Biochemist: The target is a histidine-containing phosphotransfer (HPt) domain-containing protein from Bacillota, possibly just one domain of it: MSALLTDLRGRGCDIDSAMTRFLNNEEFYAKLYKKFVADPAFEGLGEALDTQDADLAFRHAHTLKGLTANMGLTPLYDLVVKIVEPLREGNCKPELKKIYDELMEQMKVYRILAARDGE

The starting design is a 75-residue minibinder: SNLIYLSEREAANAIIKEYDKVEKLIEEKKYKSSDEIREEIKKFDDKYDFSDQAKKALEELAKMLISLFNSVQAQ

Backbone model:
Amino acid sequence: MSALLTDLRGRGCDIDSAMTRFLNNEEFYAKLYKKFVADPAFEGLGEALDTQDADLAFRHAHTLKGLTANMGLTPLYDLVVKIVEPLREGNCKPELKKIYDELMEQMKVYRILAARDGE
Amino acid sequence: SNLIYLSEREAANAIIKEYDKVEKLIEEKKYKSSDEIREEIKKFDDKYDFSDQAKKALEELAKMLISLFNSVQAQ
Repeated sequence: MSALLTDLRGRGCDIDSAMTRFLNNEEFYAKLYKKFVADPAFEGLGEALDTQDADLAFRHAHTLKGLTANMGLTPLYDLVVKIVEPLREGNCKPELKKIYDELMEQMKVYRILAARDGE
Repeated sequence: SNLIYLSEREAANAIIKEYDKVEKLIEEKKYKSSDEIREEIKKFDDKYDFSDQAKKALEELAKMLISLFNSVQAQ
């Protein structure tokens, strides 16, 4: 059993549901997970929030919402939704940057898990 | 029809290899539009007898590739 999937379950991710979408294949999930954590939308969202570009920020956040949902990454999904919904209305408040900072703090761990997989 | 049958493990490997191929072509700026990427993925999907779950996985990878294309295009 993959250490990655065990670690993700321990963090509250819905891995059982996600695995049904990934052919019940741990290697397939792990390869896509590594591509997911490298997605440019993570940094792109931060840049768009810094420039108060609500439309661009919404586009990046919406991409991340889909990715986190599909990969079963519930703690990340919950944070992304809090960013997406105000941006859908064109609202680029400074409070979103605090949520984004929490998202990226969580992402440090998820990226470490990706780097350790396959050791 | 004359589709290529793959096991679940073979399908996963084929999908990852297709993703890696398209990703490299995007980074090399070989695509002129996102429609070319969608067409490439459709040709790949049509070549095999993929399960519904495999088609869903491919759809999600297509979204990731389009996101990458848009990022590369903006540079």

Where do they meet?

Structural biologist: Binder helices 1 and 3 lie against a mostly helical site. Binder Ile15, Ile16 and Ala57 touch target Phe28, Met64 reaches target Lys35 and Leu67, and Asp20 and Glu23 form salt bridges with that lysine. All the structures and binding outcomes here are computed, and none is measured.

Biochemist: Each candidate is compared with the best design so far, the template. What does R9E do?

Structural biologist: Binder Arg9, in helix 1, has no lasting target contact. Reversing its charge leaves predicted binding about the same, so the template stays. Glu9 finds no partner either, which probably explains the indifference, although binder Gln53 and Leu68 settle against target Leu23 and Pro40, respectively.

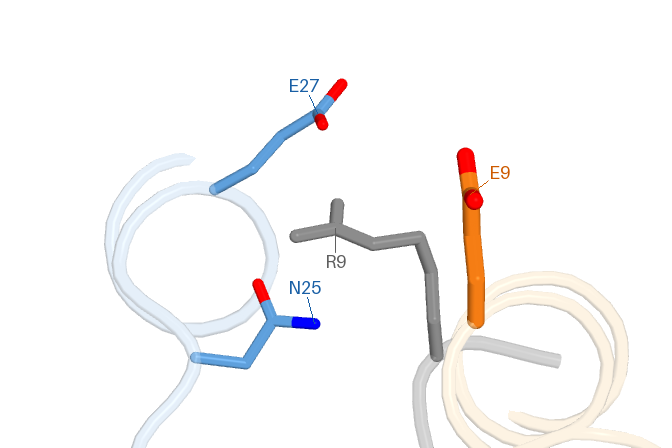
R9E near target Asn25 and Glu27, with the old side chain gray, the new one orange and target residues blue. Dashes in these pictures mark polar contacts in a single prediction; the description keeps to bonds found in a majority of the models.

Biochemist: And Q53L?

Structural biologist: Gln53, in binder helix 3, grazes target Thr20, Arg21 and Leu23. No real change in binding is predicted, and glutamine stays. Leu53 does rest against target Leu23, but that hydrophobic pairing apparently adds little.

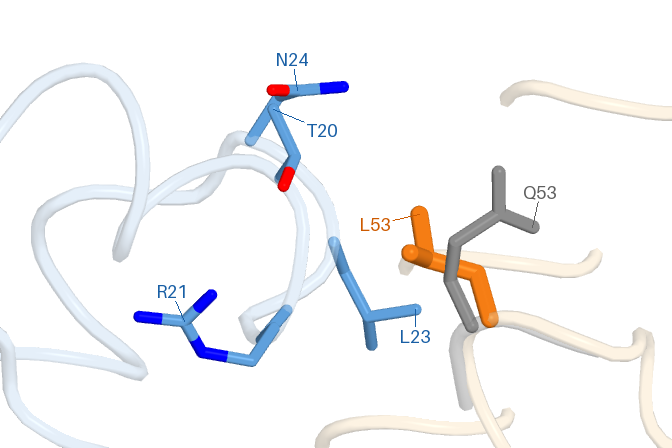
Q53L with target Thr20, Arg21, Leu23 and Asn24.

Biochemist: What about R9T+Y19Q?

Structural biologist: Binder Arg9 is free of the target, while Tyr19, also in helix 1, lies against target Lys35. The pair is predicted to weaken binding and is dropped. No reliable bound arrangement emerges. Losing an aromatic ring beside lysine's hydrocarbon stem could matter, but neither substitution is isolated.

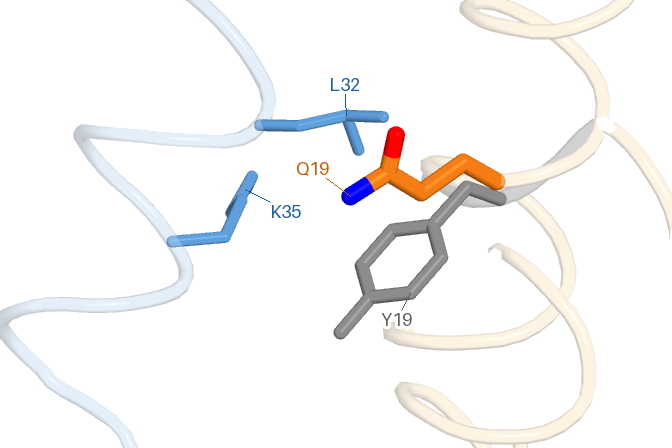
Y19Q with target Leu32 and Lys35.

Biochemist: How does N70F fare?

Structural biologist: The binder's Asn70, in helix 3, makes no consistent contact. Predicted binding holds level, and the template is unchanged. The new ring also fails to engage the target, so its hydrophobic surface seems to go unused.

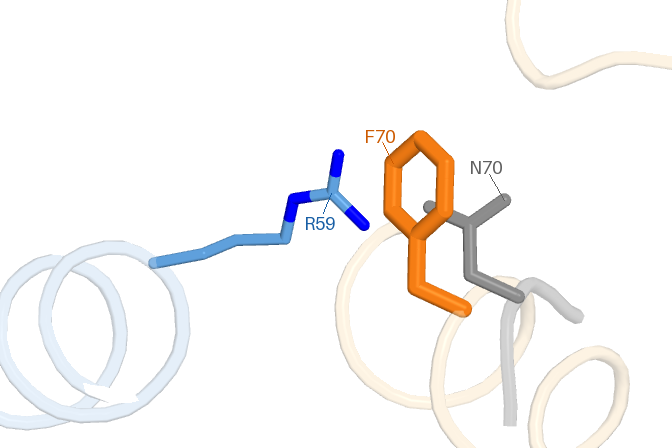
Binder N70F near target Arg59.

Biochemist: What happens with E60I?

Structural biologist: Binder Glu60, in helix 3, touches and hydrogen-bonds to target Asn70. Isoleucine is predicted to strengthen binding, and this becomes the template. Ile60 gives up the hydrogen bond but still touches that asparagine and adds target Phe22. Covering an aromatic ring with a nonpolar side chain probably pays better than partly burying a charge.

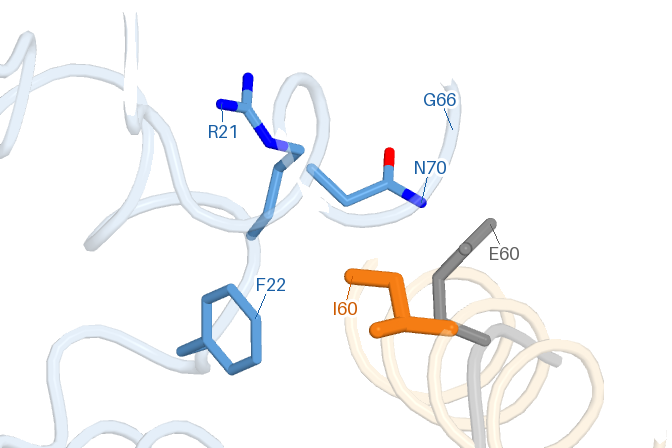
E60I with target Arg21, Phe22, Gly66 and Asn70.

Biochemist: And L68F, further along that helix?

Structural biologist: Binder Leu68 only brushes target Pro40. The candidate is predicted to bind much like the template and is not kept. Phe68 has no stable contact. Elsewhere, binder Ile60 gains target Arg21 while binder Ile16 loses target Leu32, possibly an even trade.

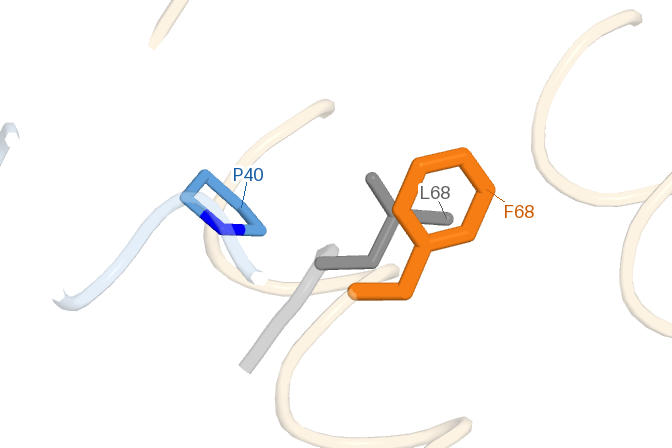
L68F beside target Pro40.

Biochemist: What does I15K+A54R do?

Structural biologist: Binder Ile15 sits on target Phe28, and binder Ala54 skims target Leu23. These substitutions are predicted to weaken binding greatly and are discarded. The binder cannot be placed with confidence. Long, charged side chains plausibly suit this hydrophobic patch poorly, though I cannot separate their effects.

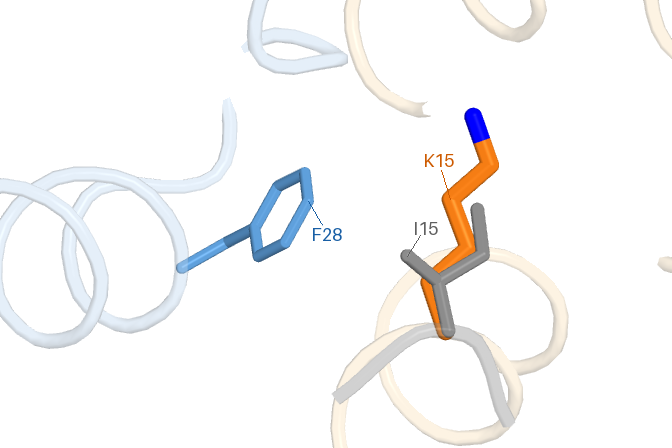
I15K beside target Phe28.

Biochemist: What about A12G?

Structural biologist: Ala12, in binder helix 1, also touches target Phe28. Removing its methyl group makes little difference to predicted binding, so alanine stays. Gly12 only grazes target Leu23 and Phe28, and binder Met64 loses target Leu32. The methyl appears dispensable.

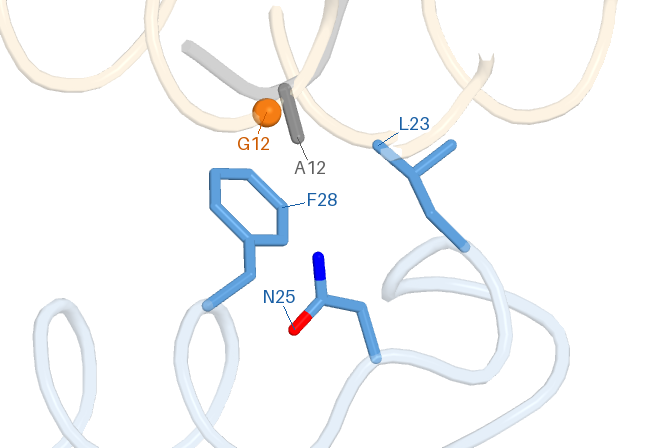
A12G with target Leu23, Asn25 and Phe28.

Biochemist: And S67R?

Structural biologist: Binder Ser67, in helix 3, hydrogen-bonds to target Asp39. Predicted binding is essentially unchanged, and serine remains. Arg67 forms a salt bridge with Asp39 and touches and hydrogen-bonds to target Thr63. Meanwhile, binder Ala12 shifts from target Phe28 to Leu23 and Asn25, and binder Leu61 picks up Phe28. Losses may offset the gains: binder Ile16 leaves target Leu32, and binder Asp20 loses its bridge to target Lys35.

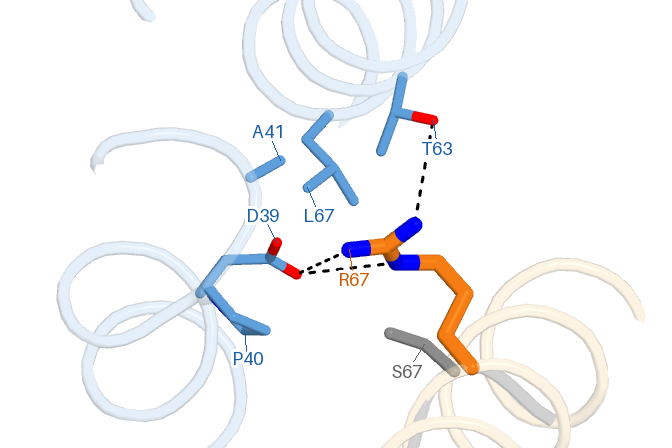
S67R with target Asp39, Thr63 and Leu67, the old binder laid onto the new pose.

Biochemist: How about I16L?

Structural biologist: Ile16, in binder helix 1, contacts target Phe28, Lys31 and Leu32. This substitution is predicted to strengthen binding and joins the template. Leu16 has the same partners, and binder Met64 loses target Leu32, so the contacts don't explain the gain. Leucine's greater helix propensity may contribute.

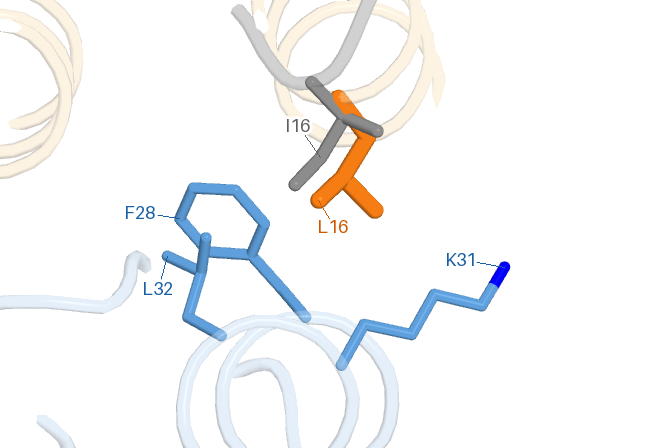
I16L with target Phe28, Lys31 and Leu32.

Biochemist: What comes of E8D+S71A?

Structural biologist: Binder Glu8, in helix 1, just reaches target Leu23, and Ser71, in helix 3, rests on target Pro40. Together the substitutions are predicted to strengthen binding, and both carry forward. Asp8 sits more firmly against Leu23 and Ala71 keeps the proline contact, though binder Gln53 loses a hydrogen bond to target Thr20's backbone. Alanine may suit both the helix and the nonpolar proline ring, but either substitution could be responsible.

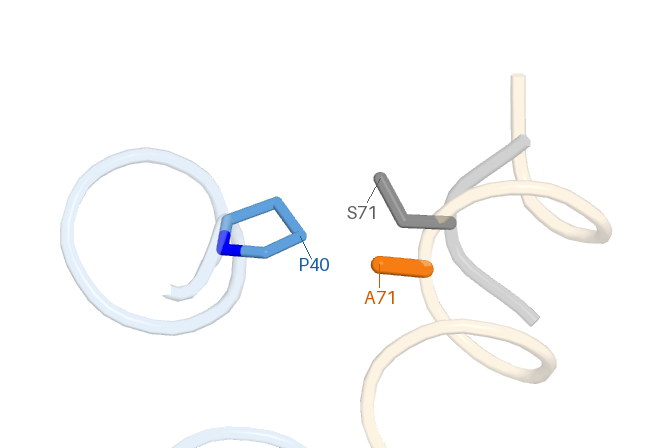
S71A beside target Pro40.

Biochemist: What does S67R do on this template?

Structural biologist: Binder Ser67 still hydrogen-bonds to target Asp39. Here arginine is predicted to weaken binding and is left out. It makes the same interactions with target Asp39 and Thr63 as before, so those don't account for the difference. Its value seems to depend on the surrounding sequence.

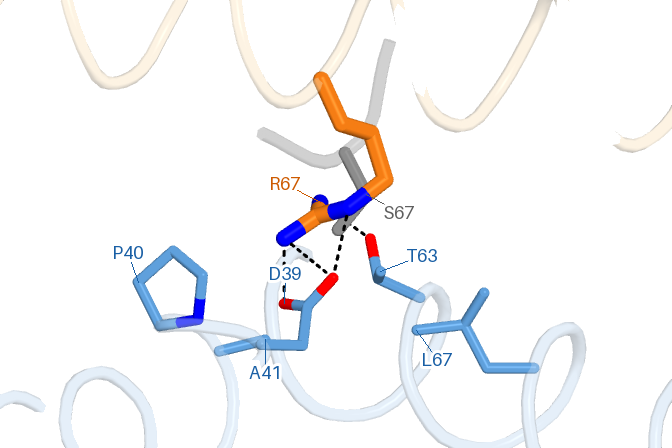
S67R with target Asp39, Pro40, Ala41, Thr63 and Leu67.

Biochemist: And I4P+S67R?

Structural biologist: Binder Ile4 lies in a loop with no regular target partner, and Ser67 has its bond to target Asp39. Weaker binding is predicted, so the template stands. Pro4 stays unengaged, Arg67 pairs with Asp39 and touches target Thr63, and binder Asp20 gains a bridge to target Lys31. Arginine alone is unfavorable on this template, so proline need not be the cause.

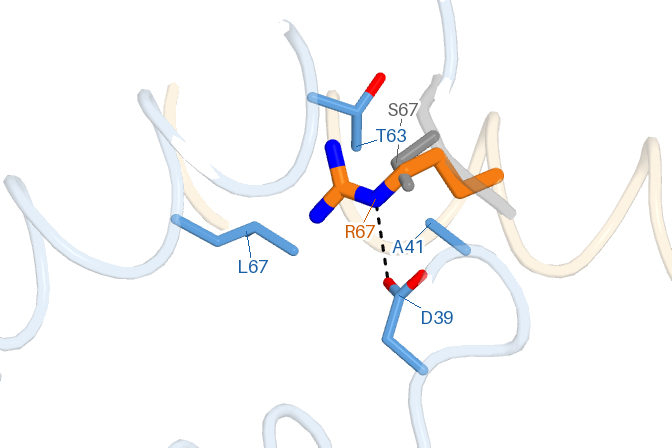
S67R with target Asp39, Ala41, Thr63 and Leu67.

Biochemist: What about D8E+L16K+Y19F+I60V?

Structural biologist: Binder Asp8 touches target Leu23, and Tyr19 target Lys35. Leu16 covers target Phe28, Lys31 and Leu32, and Ile60 target Arg21, Phe22 and Asn70. The set is predicted to weaken binding sharply and is rejected. Binder Lys16 bridges to target Glu27 but keeps only Phe28 of its former partners. Glu8 loosens its contact, Val60 loses target Arg21, and Phe19 adds target Lys31 and Leu32. Poorer hydrophobic coverage at binder positions 16 and 60 is a plausible cause, though not an isolated one.

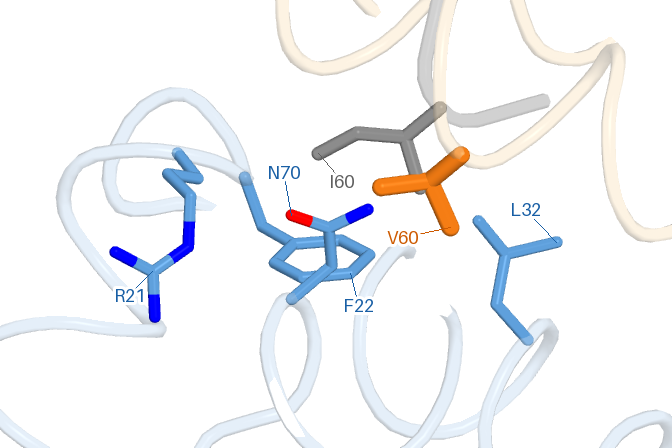
I60V with target Arg21, Phe22, Leu32 and Asn70.

Biochemist: And Y19F+D20N+E27L+S67R?

Structural biologist: Binder Tyr19 and Asp20 engage target Lys35, the binder's Glu27 in helix 1 has no persistent partner, and Ser67 bonds to target Asp39. Predicted binding falls steeply, and nothing is kept. Phe19 still touches Lys35, but neutral Asn20 cannot form the salt bridge, and Leu27 finds no contact. Arg67 reaches target Asp39 and Thr63, while binder Leu16 and Met64 lose target Leu32 and Leu67, respectively. The lost charge pairing and packing may add up.

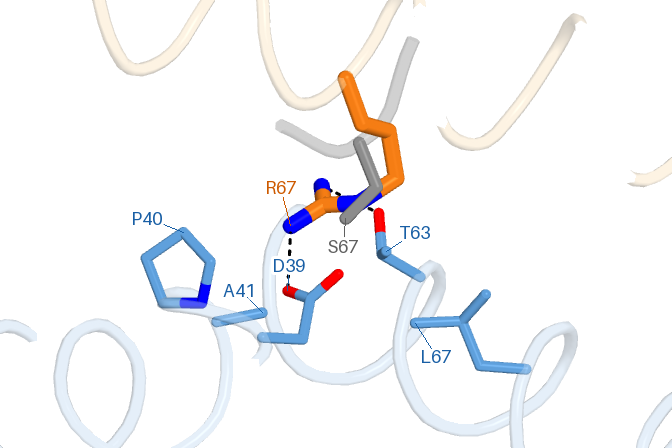
S67R near target Asp39, Pro40, Thr63 and Leu67.

Biochemist: How does A54M+A57M+I60V+S67K fare?

Structural biologist: All are in binder helix 3. Ala54 touches target Leu23, Ala57 target Phe28, Ile60 the patch around target Phe22, and Ser67 target Asp39. This candidate is predicted to weaken binding severely and is set aside. Its placement is too uncertain to assign contacts. The methionines may crowd a closely fitting surface, but that is conjecture.

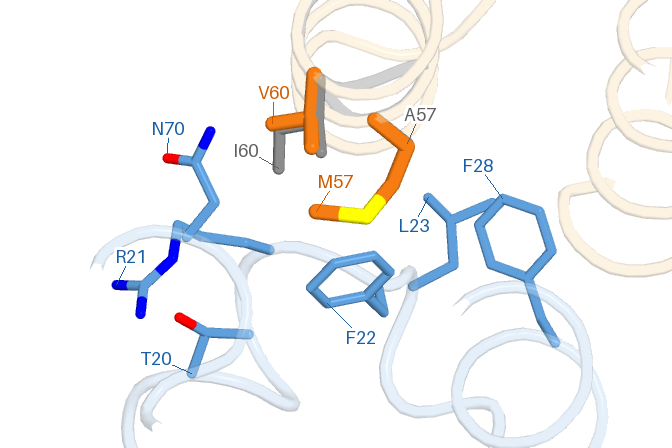
A57M+I60V near target Phe22, Leu23, Phe28 and Asn70, the variant laid onto the earlier design's pose.

Biochemist: What about A12G+L61A+A62L+S67R?

Structural biologist: Binder Ala12 touches target Phe28. In helix 3, Leu61 and Ala62 currently lack stable contacts, and Ser67 bonds to target Asp39. The combination is predicted to strengthen binding greatly and becomes the template. Ala61 now meets Phe28, Gly12 skims target Leu23 and Asn25, and Leu62 remains unengaged. Arg67 bridges to Asp39 and lies along target Thr63 and Leu67.

Helix 1 changes partners too. Binder Asn13 hydrogen-bonds to target Asn25, Leu16 trades target Leu32 for Glu27, and binder Tyr19 and Asp20 engage target Lys31 instead of Lys35. Smaller residues at 12 and 61 may let the helices reseat, but no single substitution can take the credit.

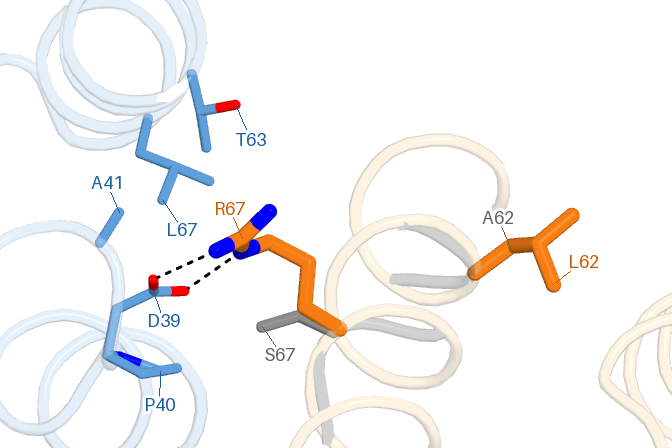
S67R+A62L with target Asp39, Thr63 and Leu67, the old binder laid onto the new pose.

Biochemist: And A11Q+D20P+A57I+K63F?

Structural biologist: Binder Ala11 grazes target Leu23 and binder Ala57 rests on it. Asp20 bridges to target Lys31, and binder Lys63 has no settled contact. Much weaker binding is predicted, so the template stays. Gln11 and Pro20 hold no target contact, although Ile57 reaches target Arg21, Phe22, Leu23 and Phe28, and Phe63 meets target Thr63 and Leu67. Binder Leu16, Gln53 and Ala54 each lose an interaction. Proline removes the salt bridge and may distort helix 1, while bulk at 57 may displace its neighbors.

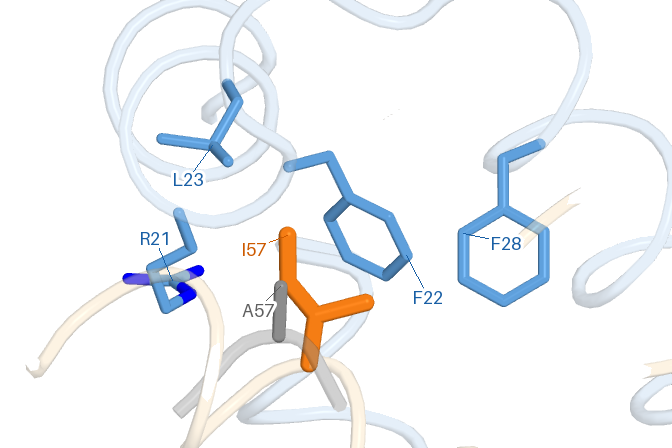
A57I with target Arg21, Phe22, Leu23 and Phe28.

Biochemist: Which design comes out best overall?

Structural biologist: The one carrying E8D+A12G+I16L+E60I+L61A+A62L+S67R+S71A. It is predicted to bind far more strongly than the start, with a confidently modelled interface. Its sequence is: SNLIYLSDREAGNAILKEYDKVEKLIEEKKYKSSDEIREEIKKFDDKYDFSDQAKKALEIALKMLIRLFNAVQAQ

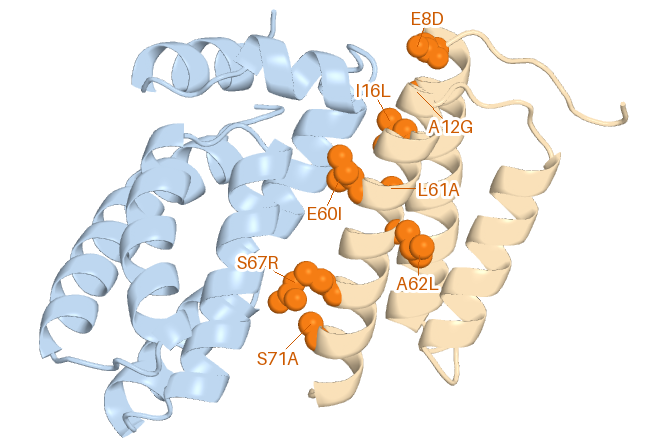
The whole final complex, with the target pale blue, the binder pale orange and side chains that differ from the start as orange spheres.

Biochemist: So what does this target want from a binder?

Structural biologist: The predictions favor a hydrophobic center: binder Ile15 and Leu16 on target Phe28, Ile60 on target Phe22, Tyr19 on target Lys31 and Leu32, and Met64 on target Leu32, Lys35 and Phe36. Small residues at binder positions 54, 57 and 61 appear to leave room for target Leu23 and Phe28.

Around that center, the favored design pairs acidic binder Asp20, Glu23 and Glu27 with the target's Lys31 and Lys35, while binder Asn13 and Gln53 hydrogen-bond to target Asn25 and the Thr20 backbone, respectively. Binder Arg67 pairs with target Asp39, but is favored only alongside A12G+L61A+A62L.

The predictions disfavor combinations that put lysine at binder positions 15 or 16, enlarge 54 or 57, or replace Asp20 with asparagine or proline. They also suggest that an added contact is worth little if the rest of the interface loosens to accommodate it.